# Fitting a minibinder to a GAF domain-containing protein

How does a binder grip a surface that offers scattered nonpolar side chains among serines, glutamines and charges of both signs? It must cover the nonpolar patches while finding partners for the polar groups it takes out of water. That is the problem posed by this site on a GAF domain-containing protein from the FCB group of bacteria.

Target sequence: MAESLVLDKSLSKQQQYESLLPQIFSLISDENNIIAILSNISAALKDSFDSFSWVGFYFLNNNSGELILGPFQGKVACSRLPSGKGVCHAALIKNETVIVEDVHNFEGHIACDSGSNSEIVVPIIYKDEKIGVLDIDSYELNNFDETDKIYLEKLIKKINEKIYLIKKMYN

Starting minibinder, 80 residues: MSDDENNAGVSEEVKALRRRLFRQLVPRLVAVGDSEQTERISEAGMALFNRARDPGEVEAVFRALAEFIAELKRERERRQ

This is the structural model for those sequences.
């Protein structure tokens, strides 16, 4: 039986998130495969907001210090993000969500898609272990604000233990 | 109750029905509840659905929650 979201894009951004998050949690509730979980989260976010040009995950490789591409929706992306560069590493280093109003003003920005103009990156950290990031781009300037931060952080907080435990099982 | 206990002996078809009927209620809840009510009621609702072990129980949970949401709507309208 097909799984589908019930979306109403006429709602305010806050109401769209309030409708979206419980549906995501329901969608993934019986799934334990991390690829399936994060692939569907990426798809759900991309489908819900027309302004999201790219939604995906990067995972920290502890040996190299690089961020390695995980599940995503959007155009072909950088497979690896060098240590210490770009918005994704900045969010992990700071242990906080980073909102970039104009990526061209961010020192050290890595341009995987030259059309990207704004970005939000939410770190995935559990029990002080840095796991990776949720990264979302837009072709619009200033696309992301406090509402995105609040709800995306709620999403990550709900699933970060699951991501951690599943990843530990494969290592 | 753990996810393992809720799912033991439950068919994939019943699990899918739980998820589908829950998702149908969410927009109704968002339309009538505030942000805090939406969060609390959706969490409680998902927990109730996850304890339903056959299609009849899933349908009973759906009807109870739909009625609760309809009551919430009537209460909101009386305050206006």
């Amino acid at each position: 039986m097909a799984e589908s979201l019930v979306l109403d894009k006429s709602l305010s951004k806050q109401q769209q998130y309030e409708s979206l998050l419980p549906q995501i949690f329901s969608l993934i509730s019986d799934e334990n495969n991390i690829i399936a979980i994060l692939s569907n989260i990426s798809a759900a976010l991309k489908d819900s907001f027309d302004s999201f040009s790219w939604v995906g995950f990067y995972f920290l490789n502890n040996n190299s210090g690089e961020l390695i591409l995980g599940p995503f929706q959007g155009k072909v992306a950088c497979s690896r993000l060098p240590s210490g560069k770009g918005v994704c590493h900045a969010a992990l280093i700071k242990n906080e969500t980073v909102i970039v109003e104009d990526v061209h003003n961010f020192e050290g920005h890595i341009a995987c898609d030259s059309g990207s103009n704004s970005e939000i990156v939410v770190p995935i950290i559990y029990k002080d272990e840095k796991i990776g990031v949720l990264d979302i781009d837009s072709y619009e300037l200033n696309n992301f604000d406090e509402t995105d931060k609040i709800y995306l952080e709620k999403l990550i907080k709900k699933i970060n233990e699951k991501i951690y435990l599943i990843k530990k099982m494969y290592n | 109750m753990s996810d393992d206990e809720n799912n033991a002996g439950v068919s994939e078809e019943v699990k899918a029905l739980r998820r589908r009927l829950f998702r149908q209620l969410v927009p109704r809840l968002v339309a009538v509840g505030d942000s805090e009510q939406t969060e609390r009621i959706s969490e409680a609702g998902m927990a109730l659905f996850n304890r339903a072990r056959d299609p009849g129980e899933v349908e009973a949970v759906f009807r109870a929650l739909a009625e609760f949401i309809a009551e919430l709507k009537r209460e909101r309208e009386r305050r206006q």

All structures and effects on binding described here are computed, not measured. Each variant is compared with the parent, meaning the best design so far.

## Binder helix 2

Q: True or false: R19->E in the binder changes predicted binding very little.

A: False; predicted binding deteriorates sharply, and the parent stays. Binder R19 forms salt bridges with E3 and D30, on target loops, and rests against target S26. The variant cannot be placed reliably on the target, plausibly because glutamate repels the acids that arginine attracts.

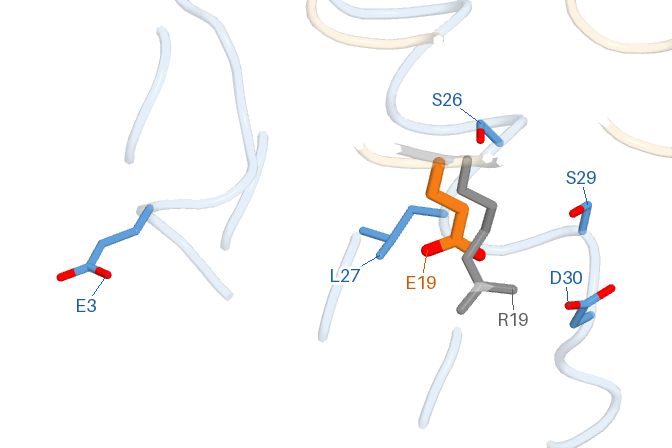
R19->E, with the old side chain in gray, the new one in orange, and target E3, S26, L27, S29 and D30 in blue. Only one of the repeated predictions is pictured each time, with dashes for its possible hydrogen bonds; a bond that most other predictions lack is treated as absent in the text.

Q: What does V26->N do to the binder's predicted affinity?

A: It lowers it greatly, so valine stays. Binder V26 nestles against S19, P22 and Q23 on a target helix, whereas asparagine yields no dependable pose. A polar amide is probably costly to bury beside a proline ring.

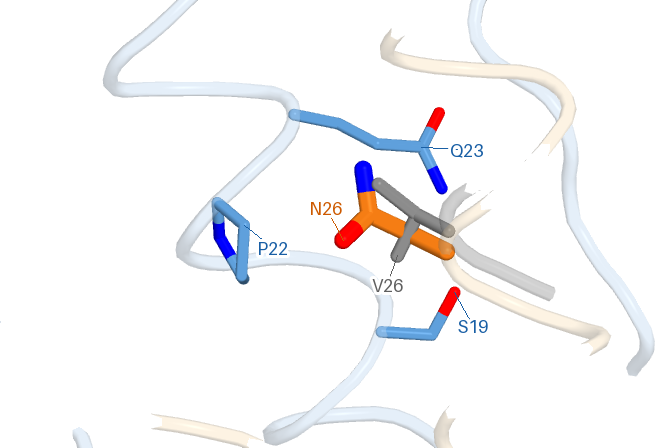
V26->N beside target S19, P22 and Q23.

Q: Could you check whether R23->L gives the target a stronger predicted partner than the parent?

A: No, a weaker one, which is set aside. Binder R23 pairs with the charge of target E3, hydrogen-bonds to the backbone of target S4 and lies against target Q23. Leucine can supply neither polar interaction, which may be why the variant's placement is uncertain.

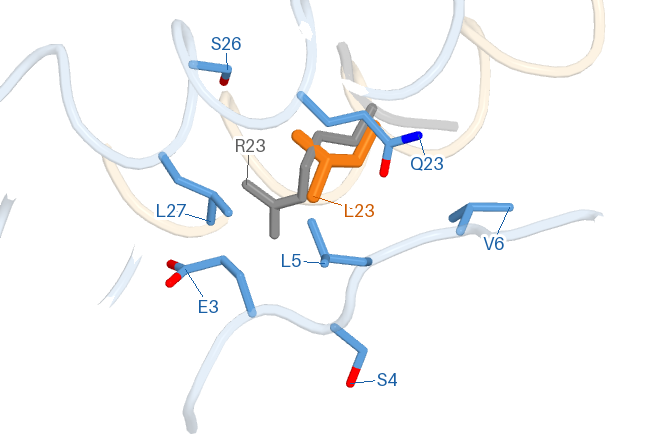
R23->L with target E3, S4, L5, V6, Q23, S26 and L27.

## Binder helix 3

Q: True or false: M46->L makes little difference to modelled binding.

A: False; modelled binding improves, and this variant becomes the parent. Both side chains lie against target F25 and S26, and binder R23 now also touches target L5. Leucine is less flexible than methionine and may fill the same spot at a lower cost, though the contacts do not establish this.

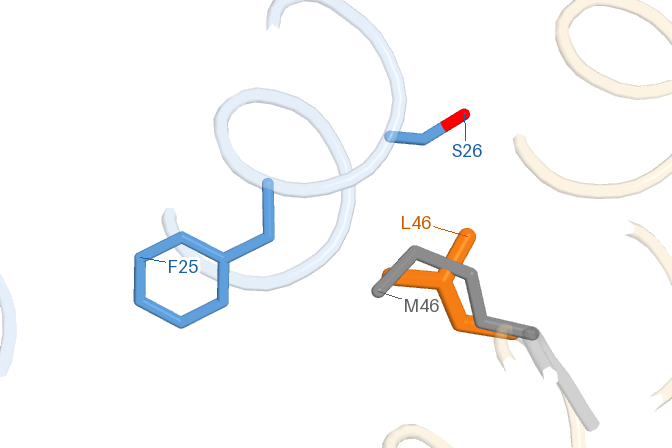
M46->L beside target F25 and S26.

Q: What does I41->V do to computed affinity?

A: Nothing meaningful, and the parent keeps I41. Neither side chain makes lasting contact with the target, so the missing methyl group probably matters little to the interface.

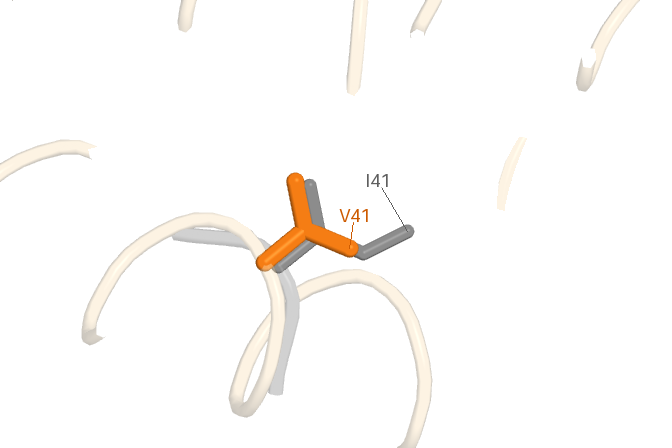
I41->V, with no target residue near enough to draw.

Q: Is S35->Y expected to give the target a stronger partner?

A: No, a weaker one is expected, and serine stays. Binder S35 hydrogen-bonds to target Q14 and E18. Tyrosine instead leans on target Q14, Q15 and E18 and hydrogen-bonds to Q15. Elsewhere, binder A16 meets target M1, and binder N50 hydrogen-bonds to target S29. These additions apparently do not repay the loss of serine's hydrogen bonds.

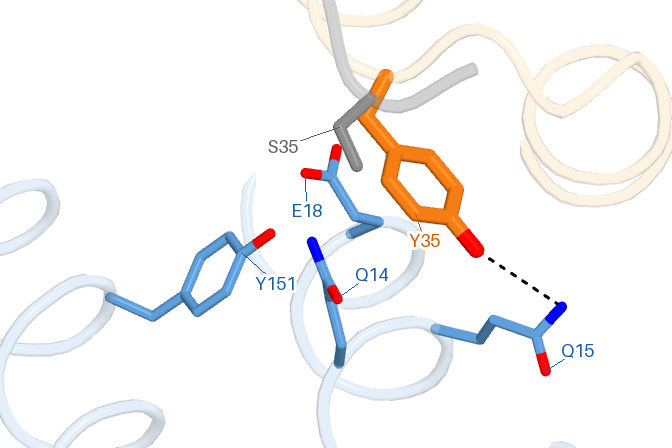
S35->Y with target Q14, Q15, E18 and Y151.

Q: True or false: E43->F leaves predicted binding much as it is.

A: False; predicted binding deteriorates, and the mutation is dropped. Binder E43 forms a salt bridge with target K158, while phenylalanine lies against target F25 and K158. The nonpolar contact seems a poor exchange for an acid near that lysine.

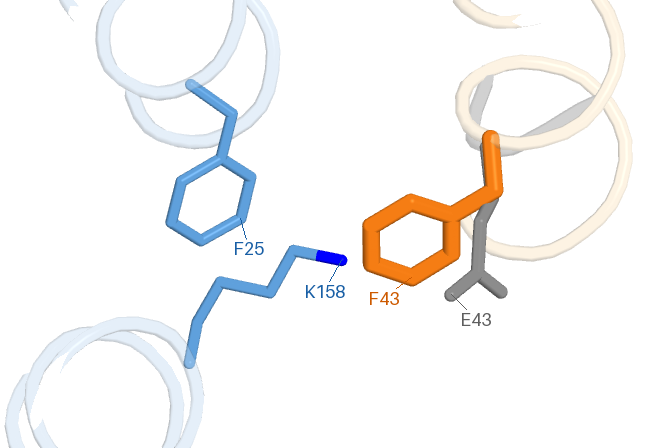
E43->F beside target F25 and K158.

## Across binder helices 2 and 3

Q: What does V26->F, in helix 2, do to modelled affinity?

A: It lowers it steeply, and the parent stands. Valine's fit against target S19, P22 and Q23 gives way to a complex too uncertain to interpret. Since both a polar amide and a large ring fare badly, this position seems to need something compact as well as nonpolar.

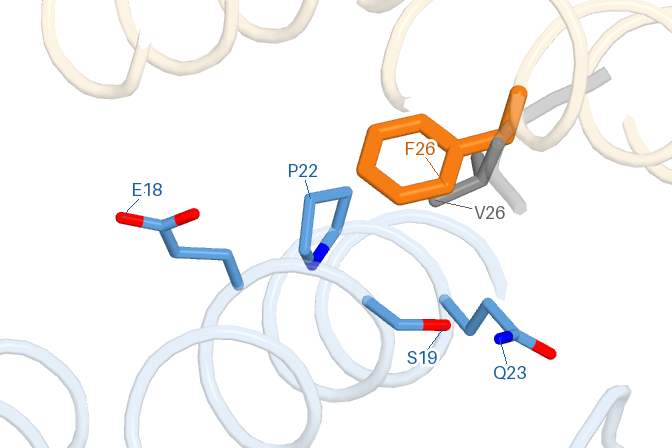
V26->F with target E18, S19, P22 and Q23.

Q: Could you check whether S35->R, in helix 3, makes a stronger predicted partner?

A: It makes a weaker one, so serine stays again. Arginine touches target E18 without forming a salt bridge, gives up the hydrogen bonds to target Q14 and E18, and brings its positive charge near target K154. Together with the tyrosine result, this suggests that a short hydrogen-bonding side chain suits the spot.

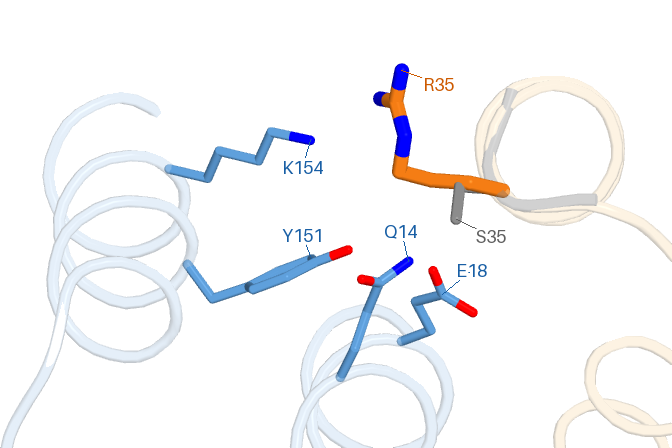
S35->R with target Q14, E18, Y151 and K154.

Q: True or false: G45->A, in helix 3, hardly alters computed binding.

A: False; computed binding worsens, and glycine is retained. Neither residue holds a contact with the target, but in the variant binder L46 loses target F25 and binder R23 loses target L5. Alanine usually favors helices, yet here its methyl group may nudge the neighboring packing out of place.

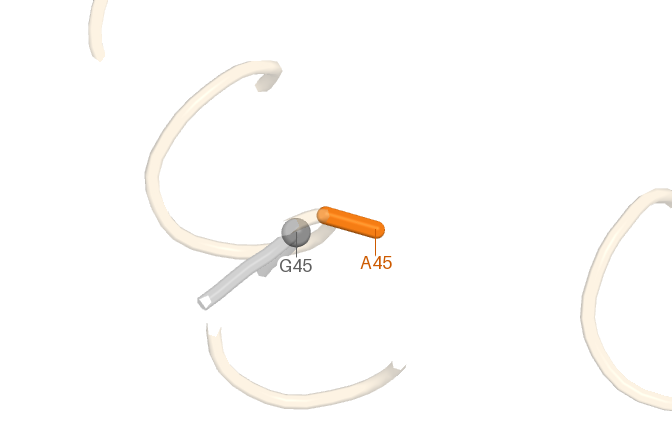
G45->A, with no target residue close enough to show.

Q: What does F22->L, in helix 2, do to predicted affinity?

A: It lowers it, and the parent is unchanged. Like phenylalanine, leucine rests on target P22 and S26. However, binder V26 loses target Q23, while binder D3 gains contact with target S29. The broader aromatic ring may seat the helix better.

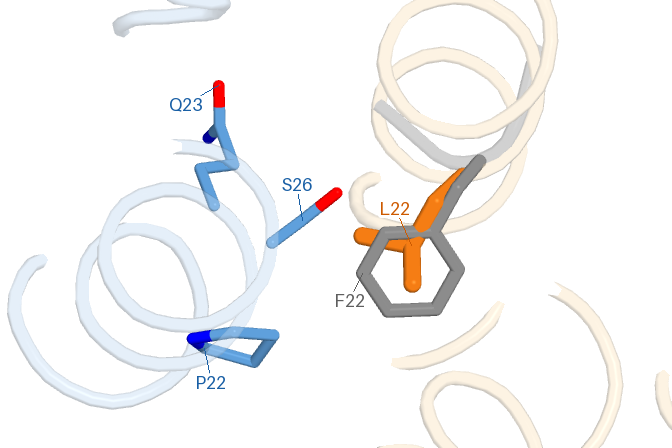
F22->L beside target P22, Q23 and S26.

Q: Does E43->D, in helix 3, give the target a stronger modelled partner?

A: No, an equivalent one, so E43 stays. The shorter aspartate only grazes target K158, where glutamate forms a salt bridge. Set beside the phenylalanine result, this suggests that keeping a negative charge matters more than the close pairing itself.

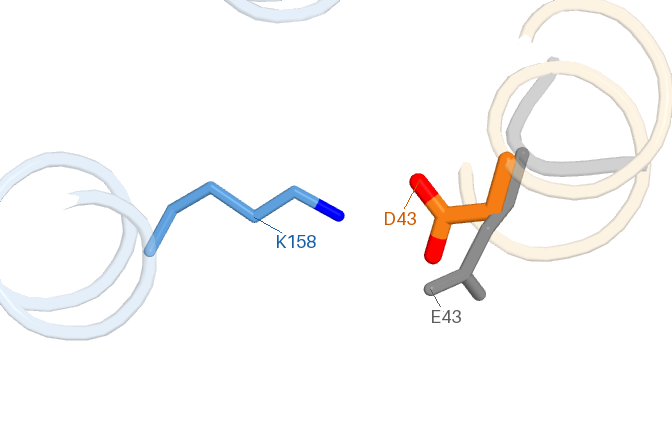
E43->D beside target K158.

## Binder helix 1

Q: True or false: D3->N changes predicted binding very little.

A: True, and it is not carried forward. Binder D3 just brushes target S29, whereas asparagine hydrogen-bonds to that residue's backbone, and binder R23 loses target L5. A hydrogen bond at the rim may gain little because water competes for it.

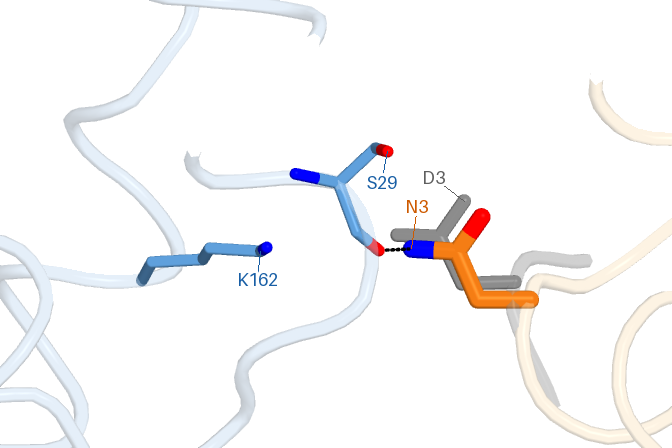
D3->N with target S29 and K162.

Q: What does N7->Y do to computed affinity?

A: Nothing meaningful; computed affinity holds steady, and N7 remains. Asparagine's faint contact with target D30 disappears with tyrosine, while binder R18 gains a salt bridge to D30. These changes may offset each other, or neither may matter much.

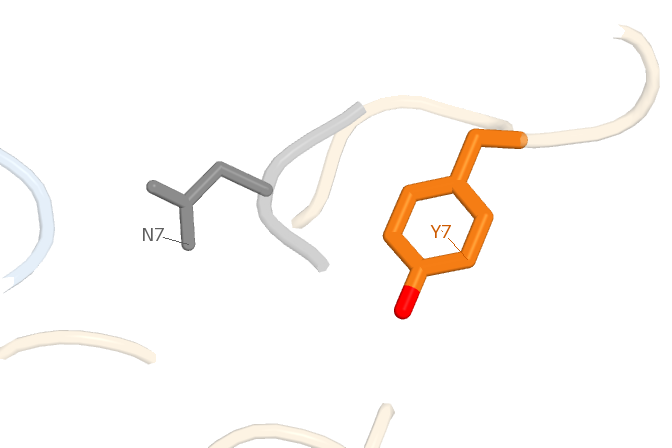
N7->Y, with the old binder laid onto the new pose and no target residue near enough to draw.

## Along helix 3 again

Q: Could you check whether F49->I gives the target a stronger predicted partner?

A: Yes, a stronger one, and it becomes the parent, retaining L46. Neither side chain steadily touches the target. Elsewhere, binder N7 settles against target D30 and binder N50 hydrogen-bonds to target S29, while binder R23 loses target L5. The benefit is presumably indirect, perhaps through the way the binder's helices pack together.

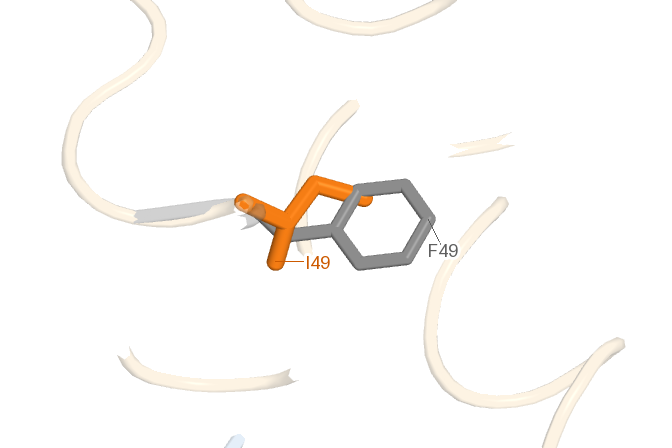
F49->I, with no target residue close enough to show.

Q: True or false: compared with this parent, T38->I barely changes modelled binding.

A: False; modelled binding improves, and the mutation is kept. Threonine only skims target E18, whereas isoleucine packs against it. Even glutamate has nonpolar carbons beneath its charged tip, and the larger side chain probably covers them better.

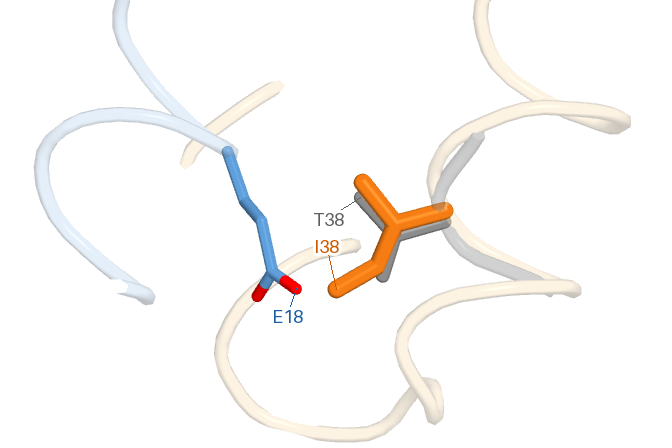
T38->I beside target E18.

## The whole interface

The best design carries M46->L, F49->I and T38->I. It is predicted to bind far better than the starting design, and its interface is modelled with confidence.

Final sequence: MSDDENNAGVSEEVKALRRRLFRQLVPRLVAVGDSEQIERISEAGLALINRARDPGEVEAVFRALAEFIAELKRERERRQ

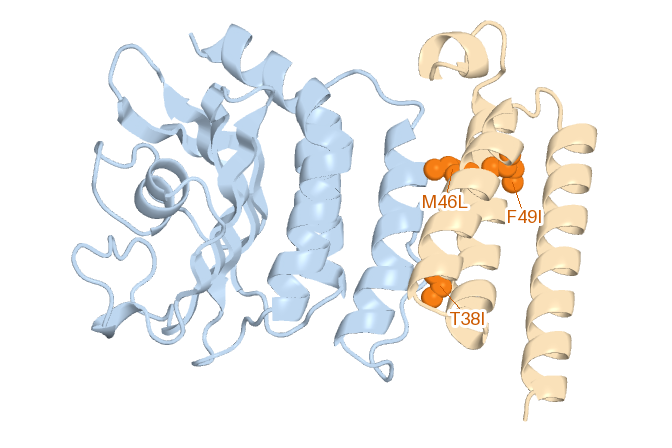
The final complex, with the target in pale blue, the binder in pale orange and the side chains that differ from the start as orange spheres.

On binder helix 2, the predictions favor a nonpolar center flanked by positive charge. Aromatic F22 and compact V26 cover target P22, while binder R19 reaches target E3 and D30, and binder R23 engages target E3 and the nearby backbone.

On helix 3, they favor small, polar S35 beside target Q14 and E18, with branched nonpolar I38 against target E18 and L46 against target F25 and S26. Acids at binder positions 39 and 43 face target K154 and K158, although position 39 is untested. Away from direct contact, binder G45 and I49 are preferred, while the mutations tried at 3, 7 and 41 make little difference.

The predictions argue against reversing the binder's charge at 19, replacing the charge at 23 or 43 with a nonpolar group, shrinking 22, enlarging 35 or 45, or making 26 polar or bulky.